The site on this ester cyclase asks a binder to deal with oil and charge side by side. Nonpolar side chains lie across its strands and a helix, arginines and acidic residues sit among and around them, and its loops expose polar backbone. Anything that covers this surface displaces water from all of these groups. Every structure and effect on binding described here is a computed prediction, not a laboratory result.

Target: MSQEQELIRRFVAMVDAHDLSDLHEVLTEDVTEAGPIVVDAPSGGLDAFRAGWQMMLGSFPDLAVTIDETVAEPGKVAATISLRATNTGHYRRGEATGRHARWRGFVIAHVRDGRISRFDAMTDRFGMLQQLGIVGDDDELAAPRQASHHG

Starting minibinder: SLIEDMQDFIEETKVEIRQYQDDIANSDDSTDLVILKAFLKEFKKQLKSFQAALAREQAKAAAAS

This is the structural model for those sequences.
Amino acid sequence: MSQEQELIRRFVAMVDAHDLSDLHEVLTEDVTEAGPIVVDAPSGGLDAFRAGWQMMLGSFPDLAVTIDETVAEPGKVAATISLRATNTGHYRRGEATGRHARWRGFVIAHVRDGRISRFDAMTDRFGMLQQLGIVGDDDELAAPRQASHHG
Amino acid sequence: SLIEDMQDFIEETKVEIRQYQDDIANSDDSTDLVILKAFLKEFKKQLKSFQAALAREQAKAAAAS
């Protein structure tokens, strides 16, 4: 297993364990995420990154995250991930909905000096929000098949 | 409210798009550019989804008033 694969696996394990105290071991101080924006810190940094995940874990106290697959090269690791949670905490502007969600993500972690310095991440955030009842009905959820019509 | 949350997600997605556009403009690595452009494309699609959802919720609210 490469250094890059070990780093992303350790990071995901910290999130899955709901223990972010050791993020400095796997992330650089200037870590950025060009995907999801943490509140109050669009440019990132380790403290902002930790705070954003702490808010997420507060909203979803049962959040579970697993790596499905990884592919690595020197300086980069791509991972597919599976997430599941129940919205039992306060999330965004709203009260807990009590609803469940399952969604997937794709992450590319960039490694510098033996730590992750940048994430490029995309999750099915829209689908998650629909499952939680935060976003109303959407045609994308109603047409998930690969053989869907054009136009 | 649902409308306010969708507005927040739209603004966050716009920030993400601007960040990717800036990163593309500043990158000189062809492999990174492929990655950056792929994510930019996906965030632009996500923005359209949120905008459509917002429009539907606003129409529901107007019809209910």

The binder has 65 residues in two helices. Helix 1 runs from target Arg93 past Ile37 to Arg118, while helix 2 crosses the strands at target Phe106 and Met122 and continues to Phe126. All mutations are in the binder, and each candidate is compared with the reference, the best design so far.

Relative to the starting design, Asp23Leu gives a better predicted binder. This helix 1 position gives up a salt bridge to target Arg118 and rests against that arginine instead, while binder Gln19 gains a hydrogen bond to the backbone of target Gly35. With target Asp120 nearby, an uncharged side chain may fit more comfortably. The candidate becomes the reference.

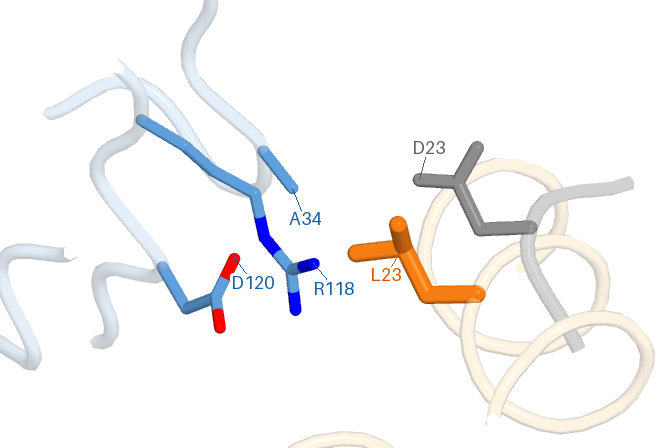
Asp23Leu, with the old side chain gray, the new one orange, and target Ala34, Arg118 and Asp120 blue. Only one of the repeated predictions is pictured each time, with dashes for its possible hydrogen bonds; some don't hold up in repeat predictions, and the text doesn't count them.

My read on Phe39Trp + Phe50Asp is a probable loss in predicted affinity. On helix 2, Trp39 keeps the strand contacts of the phenylalanine, but Asp50 loses target Leu129 and Val135, retaining only Phe126. Placing a carboxylate against this nonpolar patch is the likelier cost, and the pair is dropped.

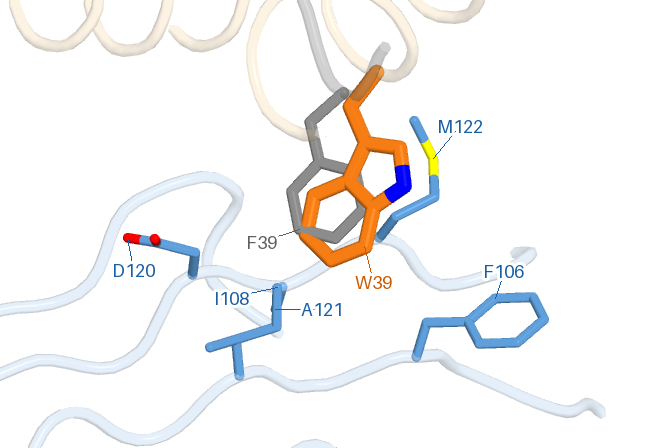
Phe39Trp with target Phe106, Ile108 and Met122.

Against the reference, Asp5Gln + Phe39Ala is predicted to leave binding about unchanged. Gln5 loses the salt bridge and backbone hydrogen bond to target Arg93 but reaches Ile134. Ala39 keeps only target Phe106 from a broad footprint on the strands. The contacts do not explain why so much loss is tolerated. The reference stands.

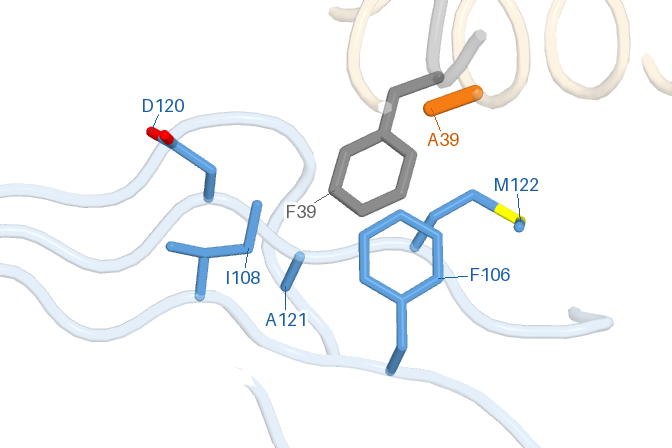
Phe39Ala with target Phe106, Ile108 and Met122.

In the predictions, Phe9Arg + Leu23Phe appears to compromise binding severely. The binder can no longer be placed reliably, so there are no new contacts to read. Phe9 lies against target Arg92, Leu129, Ile134 and Val135, where an arginine would plausibly face both burial and repulsion, though Phe23 may contribute too. Neither is kept.

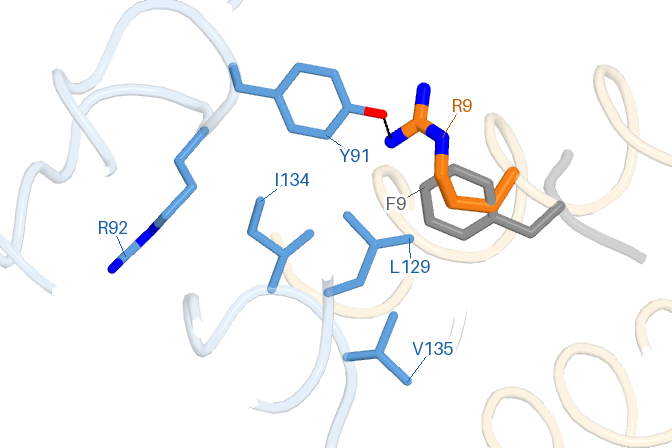
Phe9Arg with target Arg92, Leu129, Ile134 and Val135.

Relative to the reference, Met6Ser + Phe50Trp makes a poorer binder in the prediction and is set aside. Trp50 meets the same target residues as before, but Ser6 only grazes target Val135, and binder Phe9 loses that valine too. Thinner packing there or an awkward fit of the larger ring could be responsible.

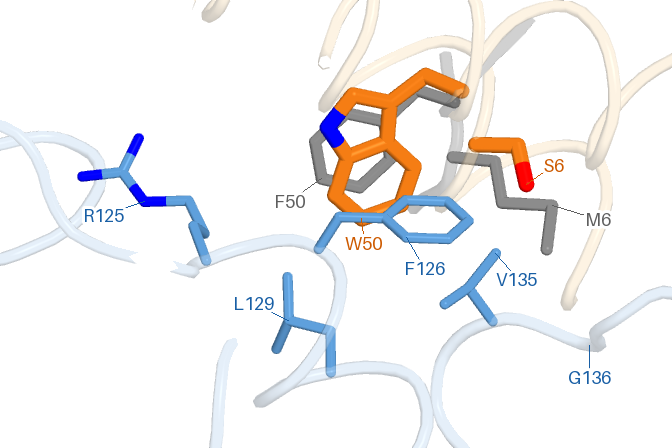
Met6Ser and Phe50Trp with target Phe126, Leu129 and Val135.

I read Asp8Ala + Phe9Tyr as a likely loss in computed affinity. Ala8 forfeits a salt bridge to target Arg93, as does binder Asp5. Tyr9 keeps target Leu129 and picks up Arg125, but leaves Arg92, Ile134 and Val135. Weaker charge pairing and a hydroxyl in nonpolar surroundings may both matter. The reference stays.

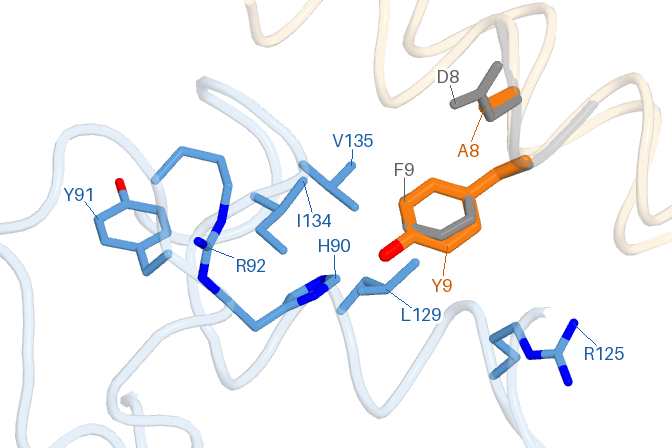
Asp8Ala and Phe9Tyr with target Arg92, Arg125, Leu129 and Ile134.

Phe39Trp + Glu57Gln is predicted to bind about as well as the reference, and is not adopted. Trp39 adds target Val107 to its contacts, while position 57 just brushes target Gly136 either way. This tolerance of Trp39 supports Asp50 as the cause of the earlier loss.

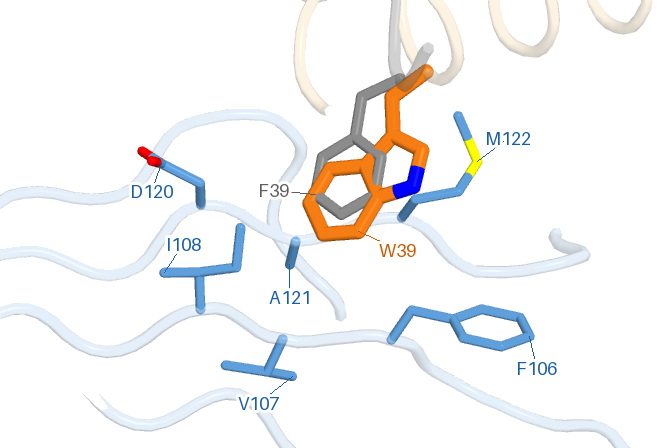
Phe39Trp with target Phe106, Val107, Ile108 and Met122.

As modelled, Phe9Trp + Phe43Ala appears to boost binding. Trp9 keeps target Arg92, Leu129 and Ile134 and exchanges Val135 for Tyr91. Ala43 largely withdraws from target Gly35 and Met122, and binder Tyr20 now reaches that methionine. The broad indole may fill the space between the target's loop and helix better, though the two mutations are not separated. Both enter the reference.

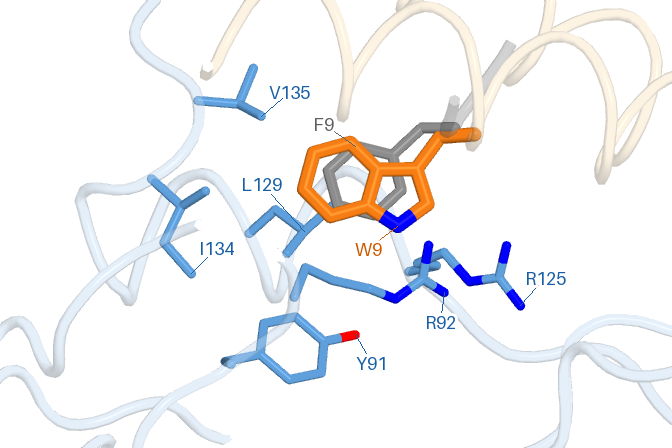
Phe9Trp with target Tyr91, Arg92, Leu129 and Ile134.

Relative to this new reference, Gln7Lys + Asp29Ser yields a roughly equivalent predicted binder. Position 7 has no lasting contact in either form. In the binder's loop, Ser29 sheds both a salt bridge to target Lys76 and a repulsion from target Glu73, effects that may cancel. Neither is retained.

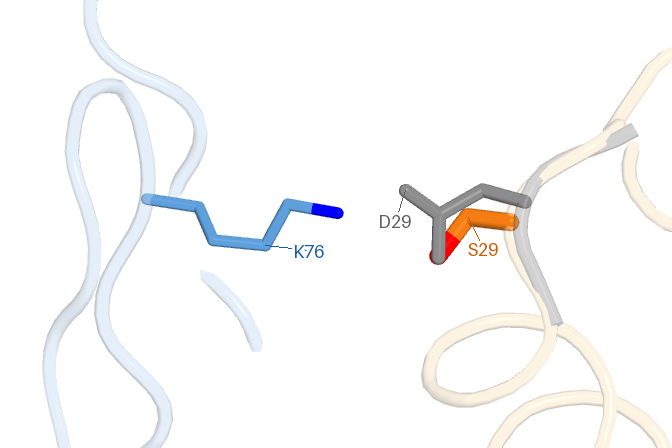
Asp29Ser with target Lys76.

My read on Leu23Trp + Ile35Ser is a large loss in predicted affinity. Trp23 spreads from target Arg118 onto Ala34 and Asp120, while Ser35 nearly lets go of target Ile108. Binder Gln19 loses its hydrogen bond to target Gly35, and Tyr20 loses packing on target Gly35 and Met122. The bulky ring may displace its neighbours as serine uncovers a nonpolar spot. The pair is discarded.

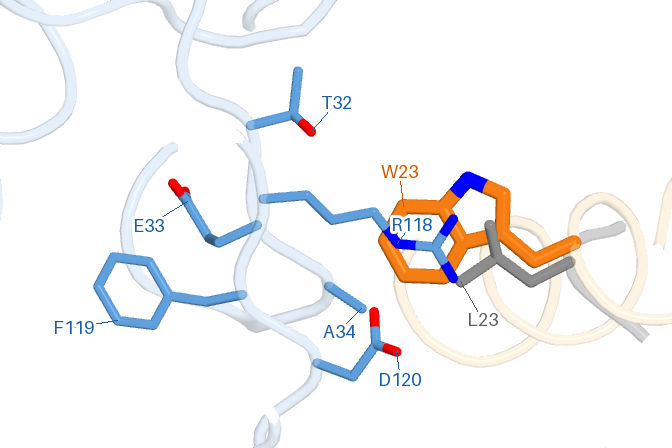
Leu23Trp with target Ala34, Arg118 and Asp120.

Against the reference, Trp9Phe + Phe39Leu is predicted to leave a poorer binder. Phe9 still meets target Tyr91, Arg92 and Leu129 but misses Ile134, and Leu39 loses target Ala121 and Met122. Since even alanine is tolerated at 39 in an earlier pairing, suspicion falls on position 9. The reference holds.

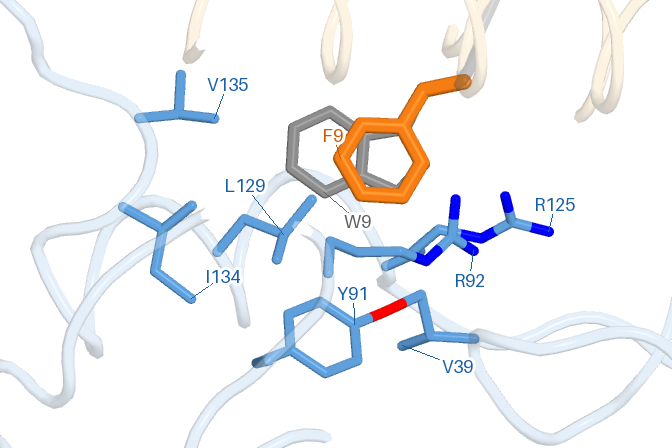
Trp9Phe with target Val39, Tyr91, Leu129 and Ile134.

By computation, Trp9Phe + Gln46Asn appears to weaken binding and is not kept. Phe9 again misses target Ile134, and the shorter Asn46 loses the hydrogen bond to the backbone of target Thr123. Two losses sharing Trp9Phe suggest that the indole matters, although neither isolates it.

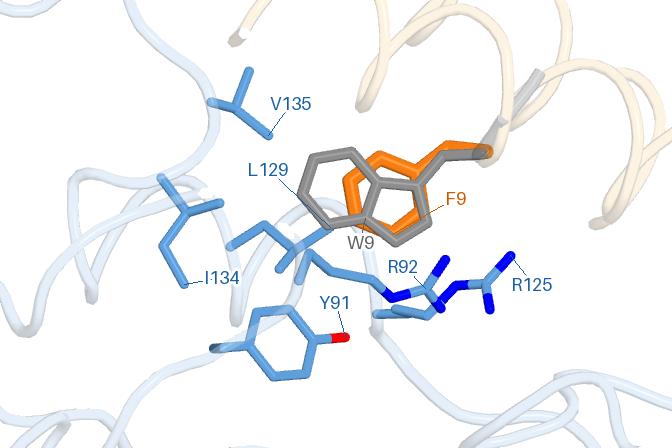
Trp9Phe with target Tyr91, Arg92, Leu129 and Ile134.

Compared with the reference, Ser1Asp + Glu16Pro makes a poorer predicted binder. Position 1 hardly meets the target. Pro16 keeps target Gly35 but loses Pro36 and the salt bridge to Arg125. Proline also lacks the backbone NH that a helix relies on, so it may distort helix 1. Both are dropped.

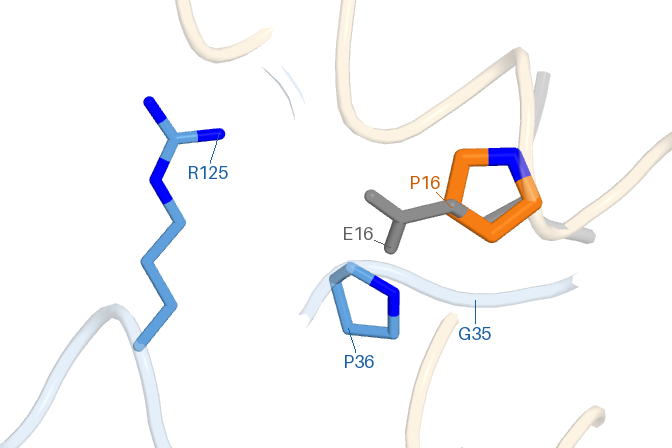
Glu16Pro with target Gly35, Pro36 and Arg125.

I read Glu4Phe + Tyr20Leu as a probable drop in modelled affinity. Phe4 still touches target Arg93 but cannot form the salt bridge. Leu20 keeps only target Gly35, losing Ala34, Met122 and the hydrogen bond to the Ala121 backbone. Tyrosine's reach and hydroxyl seem useful here, though either mutation could carry the cost. The reference is unchanged.

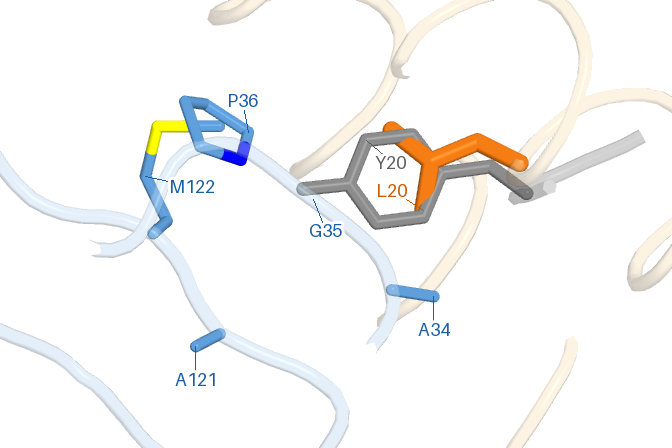
Tyr20Leu with target Ala34, Gly35, Ala121 and Met122.

Against the reference, Glu16Leu is predicted to leave binding much the same. Leucine gives up the salt bridge to target Arg125, keeps Gly35 and Pro36, and adds Ala34 and Met122. Either the packing compensates or the bridge is worth little. Glu16 stays.

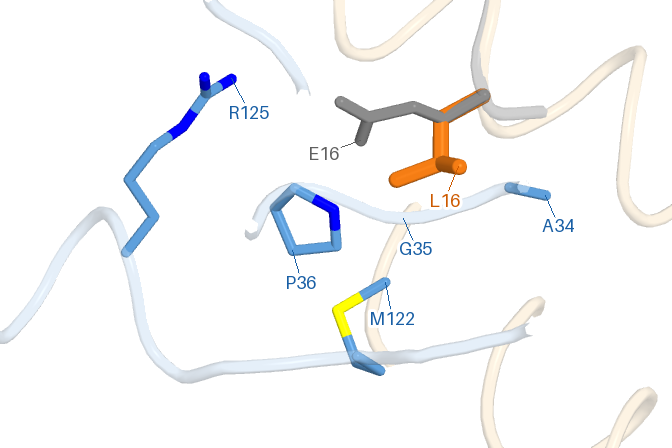
Glu16Leu with target Ala34, Pro36, Met122 and Arg125.

In the predictions, Leu23Ala + Arg56Met appears to be neutral and is not carried forward. Ala23 only skims target Arg118, while Met56 finds target Leu141. Unless these effects offset each other, the earlier gain at 23 may owe more to removing aspartate than to leucine's bulk.

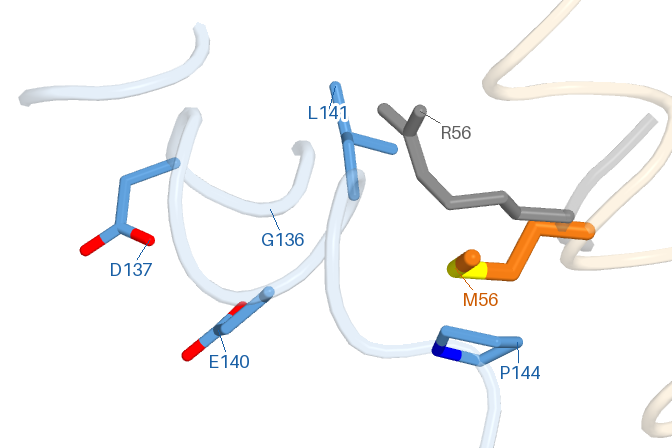
Arg56Met with target Gly136, Asp137 and Leu141.

Relative to the reference, Ser1Asn + Glu16Asp makes an about equivalent binder by prediction. Position 1 remains peripheral, and Asp16 loses target Pro36 and Arg125, just as proline does. The same contact loss without a penalty points toward backbone disruption in the proline candidate. The reference stands.

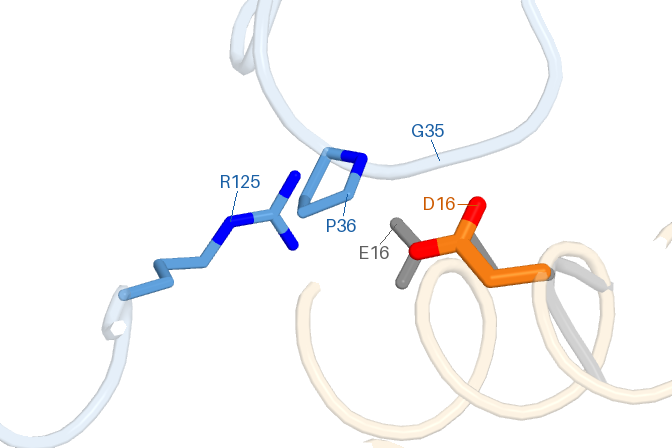
Glu16Asp with target Gly35, Pro36 and Arg125.

My read on Met6Leu + Glu12Val is a probable gain in predicted affinity. Glu12 pairs with target Arg92 and Arg125 but sits near the like charge of target Asp40. Val12 instead nestles against target Ile37 and Val39, and binder Asp5 and Asp8 take up salt bridges to Arg92. Leu6 has only a glancing contact with target Val135, so the valine is the likelier contributor, though it is not tested alone. Both join the reference.

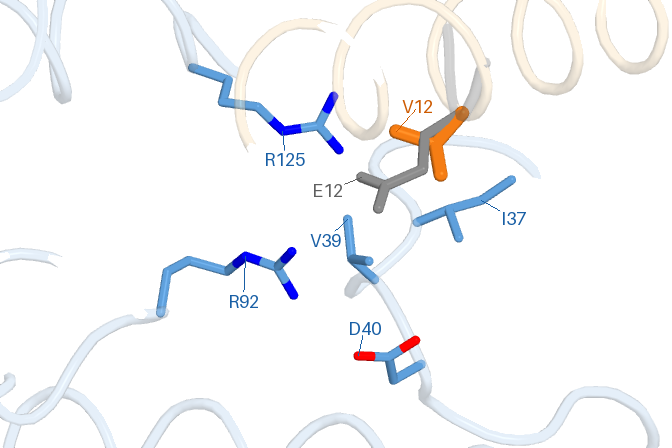
Glu12Val with target Ile37, Val39, Asp40, Arg92 and Arg125.

Against that reference, Leu36Trp is predicted to leave binding essentially unchanged. Where leucine leans on target Asp120, tryptophan hydrogen-bonds to it and lies against His110. Binder Val12 and Val15 lose target Ile37, however, which may offset the addition. Leu36 stays.

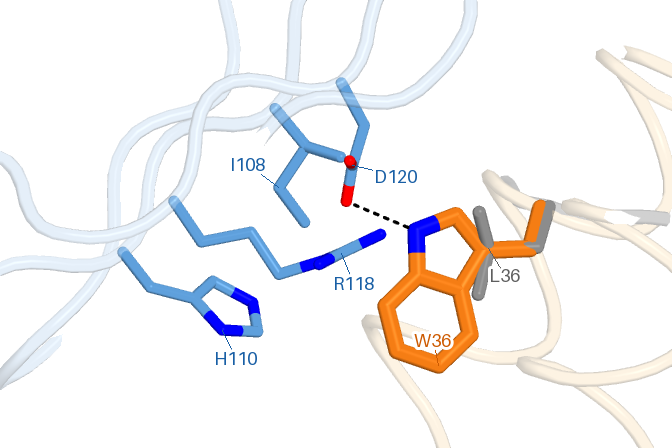
Leu36Trp with target His110 and Asp120.

The best design overall carries Met6Leu + Phe9Trp + Glu12Val + Asp23Leu + Phe43Ala. It is predicted to bind far better than the start, with a confidently modelled interface.

Final sequence: SLIEDLQDWIEVTKVEIRQYQDLIANSDDSTDLVILKAFLKEAKKQLKSFQAALAREQAKAAAAS

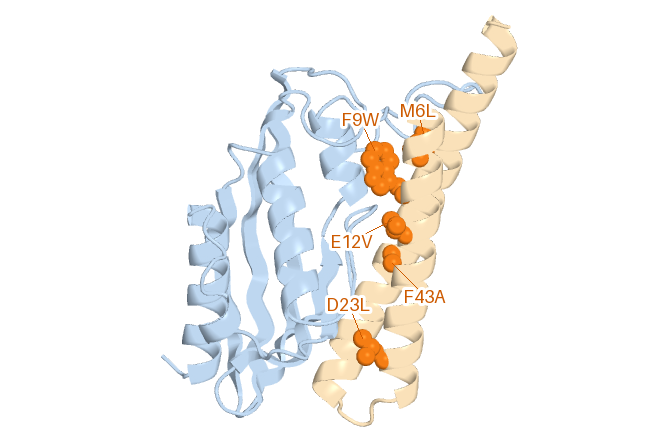
The final complex, with the target pale blue, the binder pale orange and side chains that differ from the start as orange spheres.

The predictions favor nonpolar packing at the heart of this interface, with charge pairs around it. On helix 1, that means tryptophan at 9 against target Tyr91, Leu129 and Ile134, a small hydrophobic residue at 12 for target Ile37 and Val39, and tyrosine at 20 to reach the backbone of target Ala121. Aspartates at 5 and 8 meet target Arg92 and Arg93. Position 23 seems to prefer a modest, uncharged side chain, although Leu23 makes no steady contact in the final complex.

On helix 2, the favored design sets Ile35 against target Ile108, Gln46 on the backbone around target Thr123, and Phe50 over target Phe126 and Leu129, while alanine suffices at 43. Binder position 39 covers much of the strands yet tolerates different sizes, and position 16 on helix 1 can do without its salt bridge.

Most of the warnings come from paired mutations and remain inferences. The predictions argue against charged or polar groups at binder positions 9 and 50, serine at 6 or 35, large aromatics at 23, tryptophan at 50, and proline within helix 1.